# Fitting a nanobody to a PadR family regulator

Let's begin with the surface our binder covers: a helical stretch of a PadR family transcriptional regulator from the Terrabacteria group. Leucine and methionine form a greasy patch in the middle, with polar and charged side chains, many of them acidic, around it.

Here is the target: MQNEQIALTEAIYYTLLSLYEPLHGYGIMQKVEKMSEGRVILAAGTLYGALNNLLKKGWIEALPKSVNNRKKEYLITTQGKEIVEMELLRLQELIDNGMKIVESGGEK

And here is the starting nanobody: EVQLVESGGGVVQPGGSLRLSCVASRITSSSLTMAWYRQTPGNQRDWLATILGDKYARYADSVKGRFTVSRDNAKNTVYLQMNSLRPEDTALYYCRDGVHAYWGQGTLVTVSS

Predicted starting complex, target first:
């Protein structure tokens, strides 16, 4: 595919959303589970694979370790936020079109 | 770089209307999310409305039904149409780019008789 802005998986979407604030891997897993009300549960291996991919894409960044936290934290980048905004727009279009059909009862 | 300039504030009577404008200069990266906030002295900025793209808007309960956010991408401008204004709407109004975290200088709205 030419465009990496094609639909995000829920795992990627929620991971990016969780990283509007600095978090380490366990914090990400907890926040994703909470936001999805238990539907999306990330195994550690899946999460760290996704984080590595997101780092390569430049959608998140690894933060310098601080005296207050020995764990590696991540944060969404400007480019990552743009990706989330495009996904939000895509989802709104899907809702609009779906509701038009559902509300009409699929009138032929 | 992006600079945000709010305008259209002024003094109006209760029940009146104003239209605020927010012009974004130099759009080197398009932010799909633009928002309006307001602030009274001694308080935090309060979120009022957000527009995604040019047609998807969300509003704070305090202004829903009275305020309308809209966007003209050709002019790089976001508007806030404020109707049925009340004295508690008196504040400094700001727009905000959702991606670049910029604030403008704000435009003052005063609602009093």
């Amino acid at each position: 595919m030419q465009n990496e802005q094609i639909a995000l998986t829920e795992a990627i979407y929620y991971t990016l959303l969780s990283l509007y604030e600095p978090l380490h891997g366990y914090g990400i897993m907890q926040k994703v589970e909470k936001m999805s009300e238990g539907r999306v549960i990330l195994a550690a291996g899946t999460l760290y694979g996704a984080l590595n991919n997101l780092l390569k894409k430049g959608w998140i960044e690894a933060l310098p370790k601080s005296v207050n936290n020995r764990k590696k934290e991540y944060l969404i980048t400007t480019q990552g936020k743009e990706i989330v905004e495009m996904e939000l727009l895509r989802l709104q279009e899907l809702i609009d079109n779906g509701m038009k059909i559902v509300e009409s009862g699929g009138e032929k | 770089e992006v600079q945000l300039v709010e305008s259209g504030g002024g003094v109006v009577q209760p029940g009146g209307s104003l239209r605020l404008s927010c012009v974004a200069s130099r759009i080197t990266s398009s932010s799909l999310t633009m928002a309006w906030y307001r602030q009274t002295p001694g308080n935090q900025r309060d979120w009022l409305a957000t527009i995604l793209g040019d047609k998807y808007a969300r509003y704070a309960d305090s202004v829903k039904g009275r305020f309308t956010v809209s966007r003209d991408n050709a002019k790089n401008t976001v508007y806030l149409q404020m109707n049925s204004l009340r004295p508690e709407d008196t504040a400094l109004y700001y727009c905000r780019d959702g991606v670049h975290a910029y604030w403008g200088q704000g435009t003052l709205v005063t609602v009093s008789s």

All the structures and binding outcomes we'll discuss are computed, and none is measured. Numbering runs sequentially along each chain, without an antibody scheme.

At the outset, the binder's CDR1 loop meets target E85 and M86, CDR2 covers target L88, L89, Q92 and D96, and CDR3 lies against target T78, K81 and E82. Each candidate is made from the best design so far, which we'll call the baseline.

## 1. L32F+T33G

In CDR1, L32 rests on target E85 and M86, its backbone hydrogen-bonding to E85, and T33 bonds to the same glutamate. Against the target, the L32F+T33G form is predicted to perform far worse than the baseline. No reliable binding arrangement emerges. The ring may crowd the helix, or glycine may cost a bond; we can't separate the two.

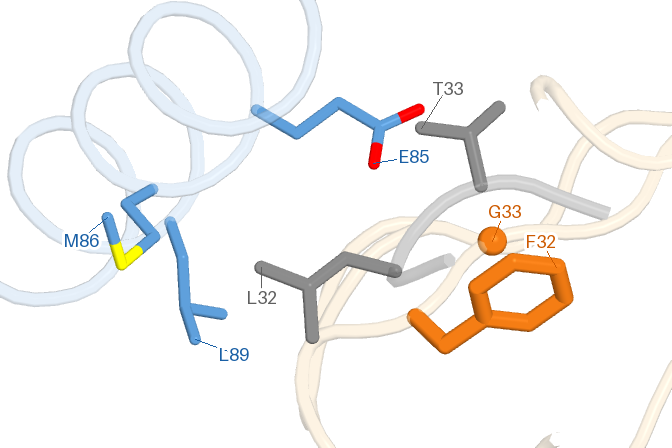
L32F+T33G overlaid on the baseline pose near target E85, M86 and L89, with old side chains gray, new ones orange and target residues blue. Here and below, any dashes link polar atoms that lie close in one sampled model; the description keeps to bonds found in a majority of the models.

## 2. L32E

Now we change only that leucine, putting glutamate beside target E85 and M86. The modelled grip of the L32E variant loosens sharply, and its position becomes uncertain. Presumably a negative charge sits badly next to the target's own glutamate.

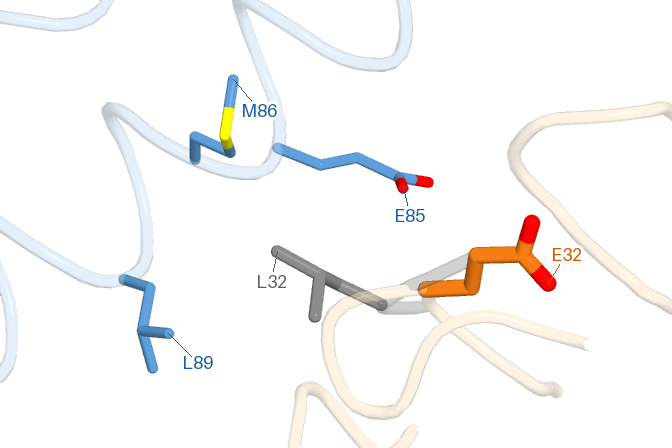
L32E overlaid on the baseline pose, with target E85, M86 and L89.

## 3. L52I

Over in CDR2, L52 nestles against target L88 and L89. What L52I is predicted to do, basically, is greatly reduce binding. We get no trustworthy new contacts. Isoleucine is just as greasy but branches nearer the backbone, so shape probably matters here.

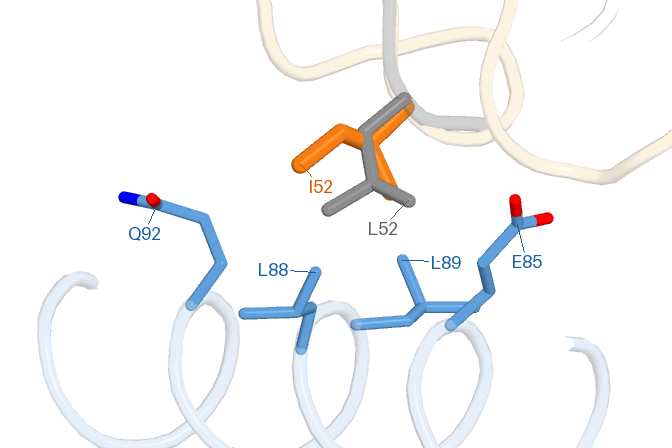
L52I beside target E85, L88, L89 and Q92.

## 4. L32H

Back at binder L32, histidine offers target E85 and M86 a polar ring. The complex with the L32H variant is expected to hold together far less tightly than the baseline. Its geometry is unresolved, but a flat ring may be a poor substitute for leucine's branched hydrocarbon.

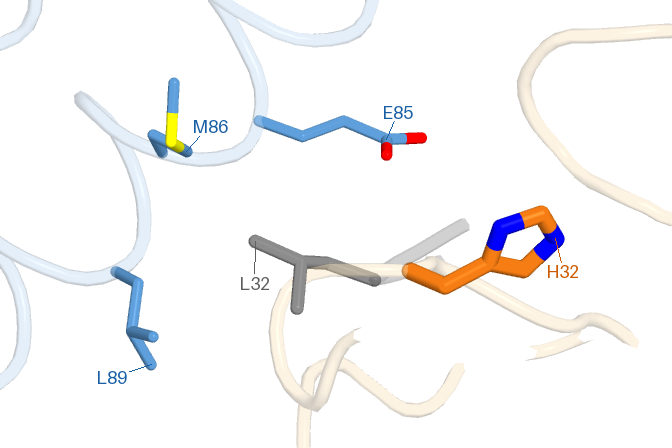
L32H superimposed on the baseline pose, near target E85, M86 and L89.

## 5. L32D

This candidate puts aspartate where binder L32 meets target E85 and M86. The predicted effect of L32D is that binding gets much weaker, with no clear placement on the helix. As with glutamate, we can suspect both charge repulsion and lost packing.

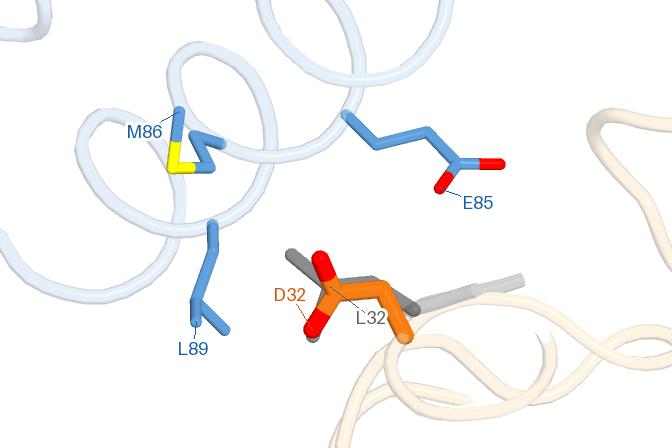
L32D laid over the baseline pose, with target E85, M86 and L89.

## 6. G98T

In CDR3, G98 only grazes target K81 and E85, and threonine gives it a side chain. G98T weakens predicted binding. The new contacts can't be read with confidence, though branching so close to the backbone may suit this loop poorly.

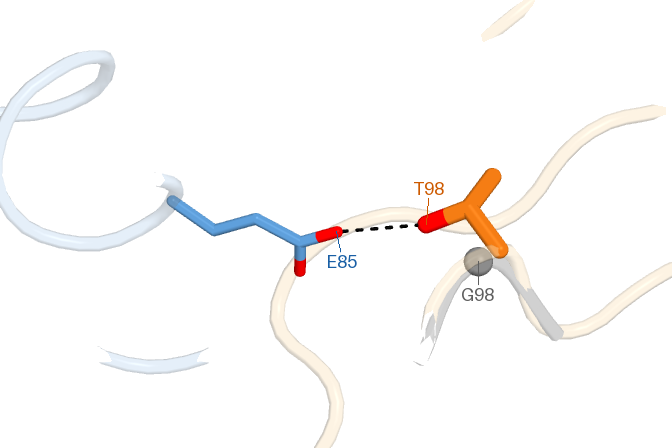
G98T next to target E85.

## 7. K55R+V99A

Binder K55 brushes target D96, while binder V99 leans on target T78, K81 and E82. The K55R+V99A form is computed to perform far worse than the baseline. It has no dependable bound structure, so contacts can't tell us which replacement is responsible.

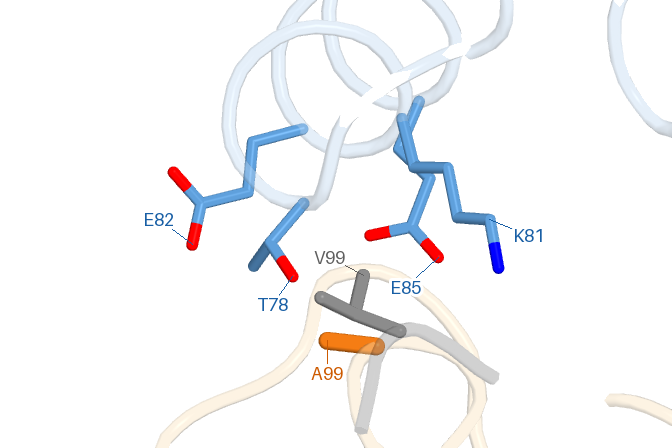
The V99A replacement overlaid on the baseline pose, with target T78, K81, E82 and E85.

## 8. V99E

Suppose that valine, lying against target T78, K81 and E82, becomes glutamate. The predicted grip of the V99E variant loosens a great deal, and no definite fit appears. Target K81 could offer a salt bridge, but repulsion from the neighboring E82 and E85 may outweigh it.

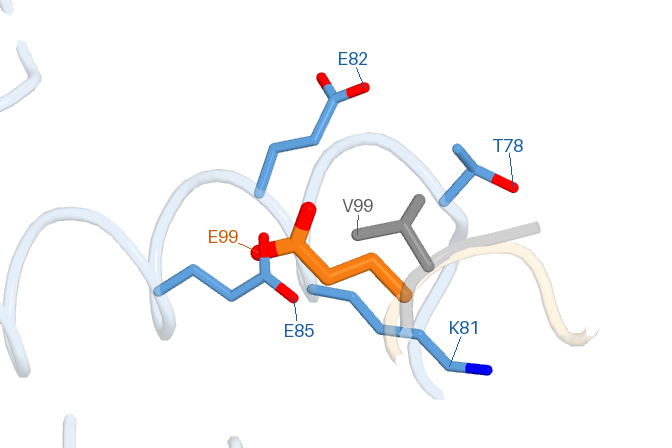
V99E on the baseline pose, among target T78, K81, E82 and E85.

## 9. V99P

Proline is next in place of the valine facing target T78, K81 and E82. What V99P does in the model is cut binding severely, leaving the binder's placement in doubt. Proline restricts the backbone and removes its amide hydrogen, and either could upset this loop.

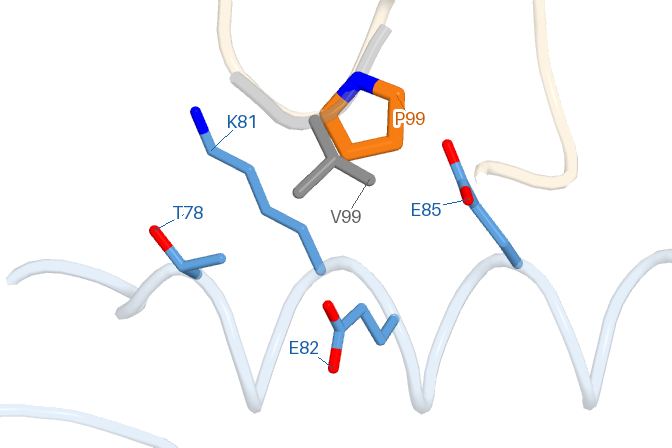
V99P superimposed on the baseline pose, with target T78, K81, E82 and E85.

## 10. L32S

Here small, polar serine replaces binder L32 against target E85 and M86. The L32S variant is predicted to form a far looser complex than the baseline, with no settled orientation. Serine is uncharged, which suggests that losing leucine's packing is costly in itself.

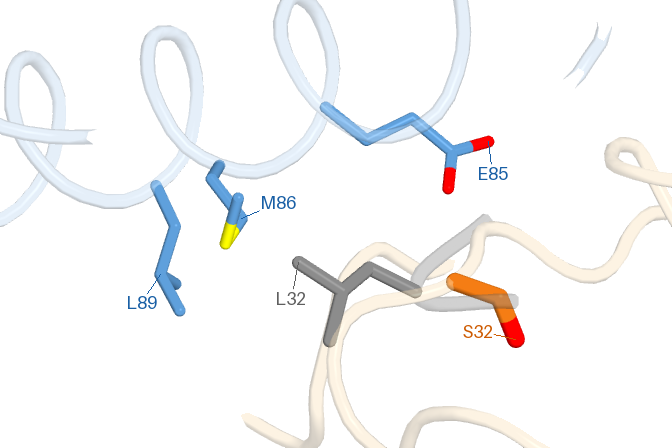
L32S laid over the baseline pose, beside target E85, M86 and L89.

## 11. S30M+V99A

S30 in CDR1 has no lasting contact with the target, whereas binder V99 touches target T78, K81 and E82. The expected effect of S30M+V99A is that binding gets stronger, and this candidate becomes the baseline.

M30 still finds no consistent partner. A99 gives up valine's packing, and its backbone now hydrogen-bonds to target E85, perhaps because a smaller side chain lets the loop approach. But V99A also appears in the unsuccessful candidate 7, so the credit stays with the pair.

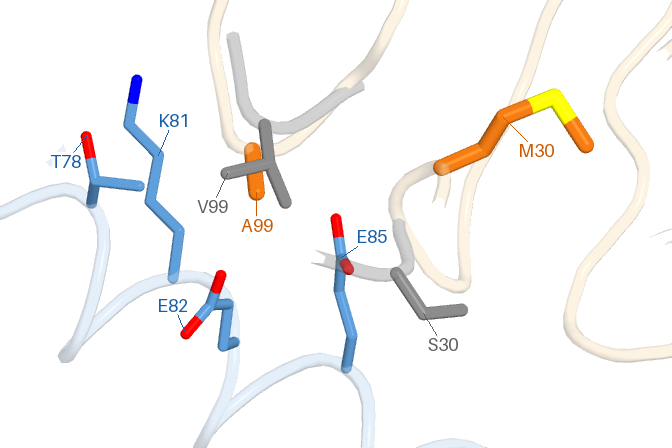
S30M+V99A, with target T78, K81, E82 and E85.

## 12. A99W

Our new A99, bonded through its backbone to target E85, now becomes tryptophan. A99W greatly weakens computed binding, and no convincing interface remains. Such a large ring plausibly pushes the loop away from the helix.

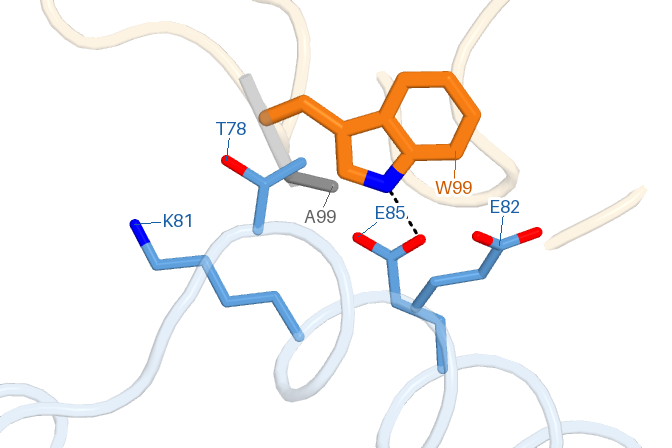
A99W near target T78, K81, E82 and E85.

## 13. A99P

Proline returns, this time replacing the alanine whose backbone bonds to target E85. The A99P form is predicted to fare far worse than the baseline. We can't place it reliably, but proline has no amide hydrogen to offer a carboxylate, which could explain the loss.

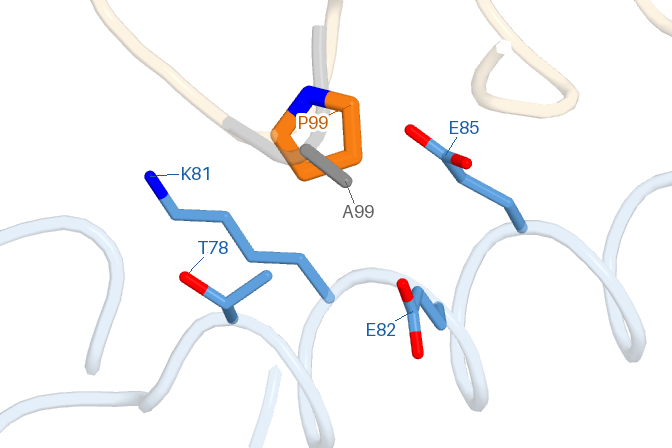
A99P overlaid on the baseline pose, with target T78, K81, E82 and E85.

## 14. T33I

Binder T33 both hydrogen-bonds to target E85 and presses against it; isoleucine exchanges its hydroxyl for more hydrocarbon. The modelled grip of the T33I variant tightens, so we carry it forward.

I33 still lies against that glutamate and bonds to it through the backbone. The hydroxyl therefore seems dispensable, and the larger side chain may fit better along the glutamate's carbon stem.

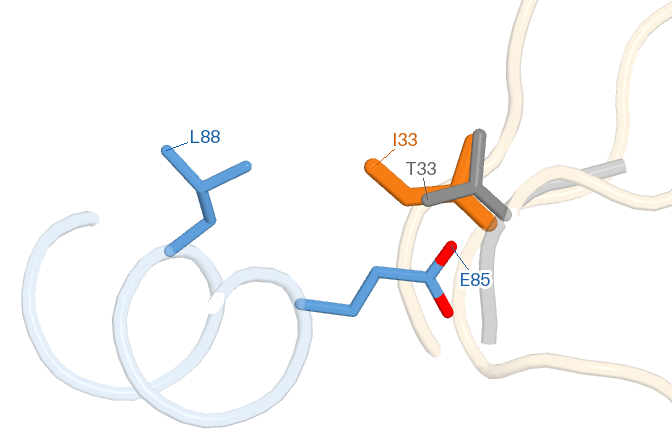
T33I beside target E85 and L88.

## 15. Y56L

In CDR2, Y56 spreads across target L89, Q92, E93 and D96. What Y56L is expected to do is reduce binding steeply. The resulting contacts are uncertain, but leucine probably lacks the reach and polar tip to cover this mixed surface.

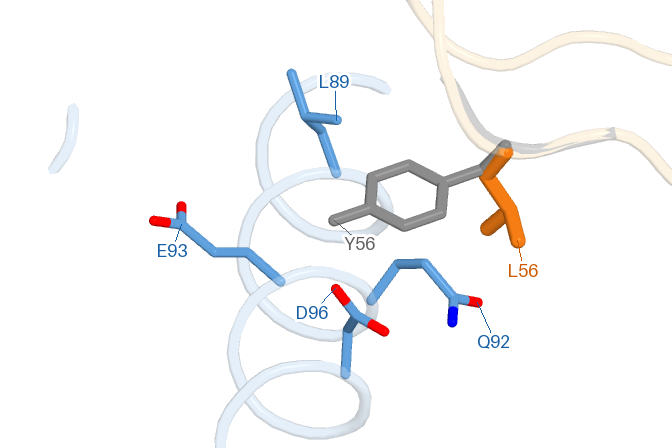
Y56L on the baseline pose, with target L89, Q92, E93 and D96.

## 16. L52I+A99K

This candidate alters binder L52, which sits on target L88 and L89, and binder A99, with its backbone bond to target E85. The modelled L52I+A99K complex is far less tight than the baseline, and its arrangement is unclear. L52I already does badly alone, so we learn little about lysine.

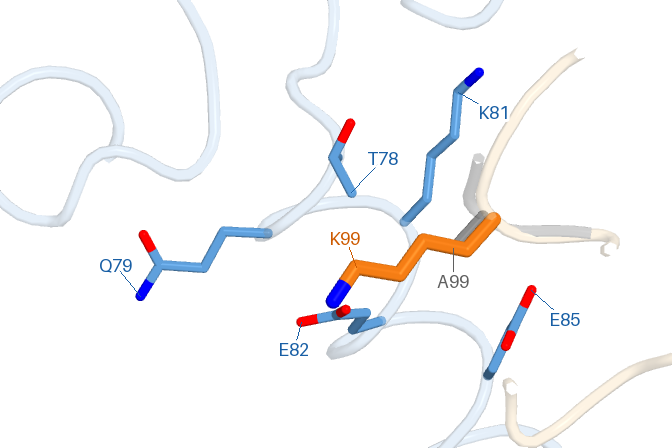
The A99K replacement among target T78, Q79, K81, E82 and E85.

## 17. S31D+G98S

Binder S31 just skims target E85, and binder G98 lightly touches target K81 and E85. The predicted effect of S31D+G98S is that binding gets much weaker. No credible fit emerges. Aspartate might repel the nearby glutamate, but neither replacement is tested alone.

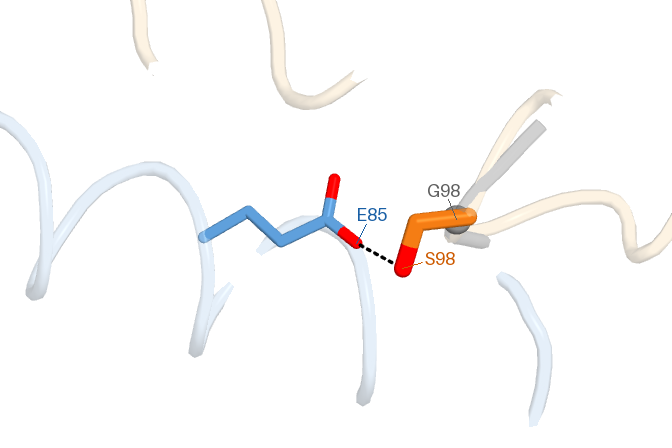
The G98S replacement next to target E85.

## 18. G98N

Now asparagine takes the place of that glycine at the fringe of target K81 and E85. G98N improves predicted binding and joins the baseline.

N98 hydrogen-bonds to target E85, and its neighbors gain too: binder A99 settles against target K81, and binder H100 hydrogen-bonds to target E82. Unlike threonine, asparagine branches farther from the backbone, which may let it reach the glutamate while seating the rest of the loop.

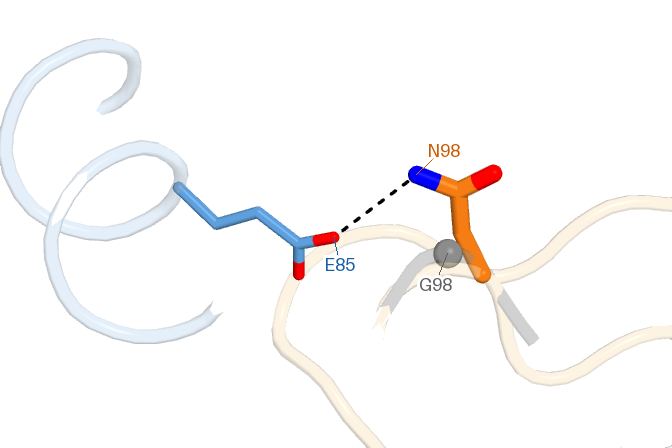
G98N beside target E85.

## 19. Y56N+A99L

Binder Y56 now covers target L89, Q92 and E93, while binder A99 touches target K81 and keeps its backbone bond to target E85. The Y56N+A99L form is predicted to perform far worse than the baseline, with no well-defined interface. Losing the ring, crowding CDR3, or both could be responsible.

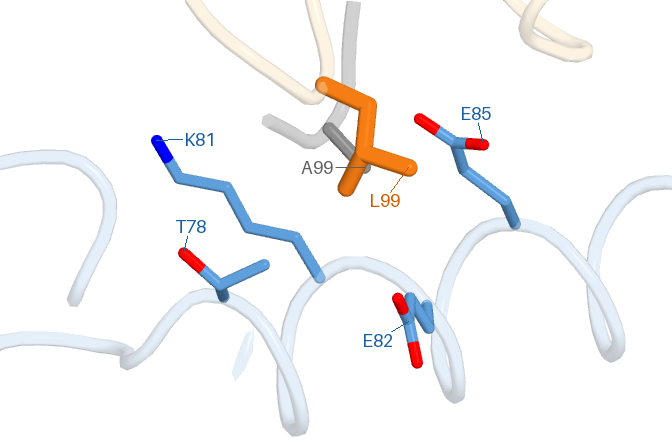
The A99L replacement near target T78, K81, E82 and E85.

## What this target wants from a binder

The best design overall is candidate 18, carrying S30M+T33I+G98N+V99A. It is predicted to bind far better than the starting nanobody, though confidence in its interface is only moderate.

Here is its sequence: EVQLVESGGGVVQPGGSLRLSCVASRITSMSLIMAWYRQTPGNQRDWLATILGDKYARYADSVKGRFTVSRDNAKNTVYLQMNSLRPEDTALYYCRDNAHAYWGQGTLVTVSS

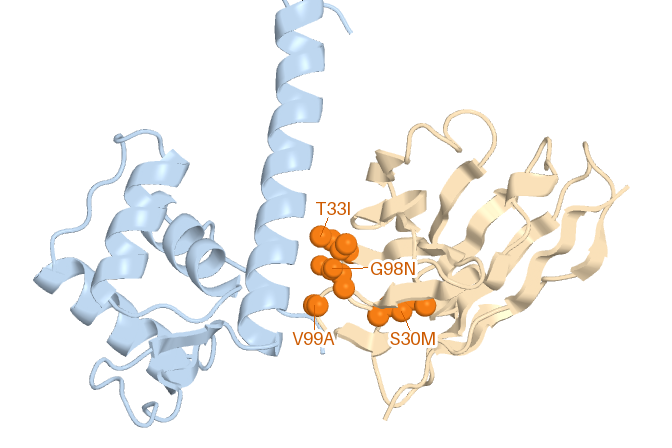
The whole final complex, with the target pale blue, the binder pale orange and side chains that differ from the start as orange spheres.

The predictions favor a binder that surrounds target E85 with hydrogen bonds, from the backbones of binder L32, I33 and A99 and from N98. Isoleucine does better than threonine at binder position 33, and asparagine better than glycine or threonine at 98.

Beside that polar center, they favor closely fitted hydrophobic groups: binder L32 against target E85, M86 and L89, binder L52 against target L88 and L89, and the aromatic ring of binder Y56 across target L89, Q92 and E93. At the other end, small binder A99, which arrives together with M30, rests on target K81, while binder H100, never varied here, meets target T78 and E82.

As for what to avoid in the binder, the predictions argue against polar or acidic side chains at 32, isoleucine at 52, giving up the ring at 56, and proline, glutamate or a bulky group like tryptophan at 99. They favor keeping the greasy patch covered and leaving the loop backbones free to reach target E85.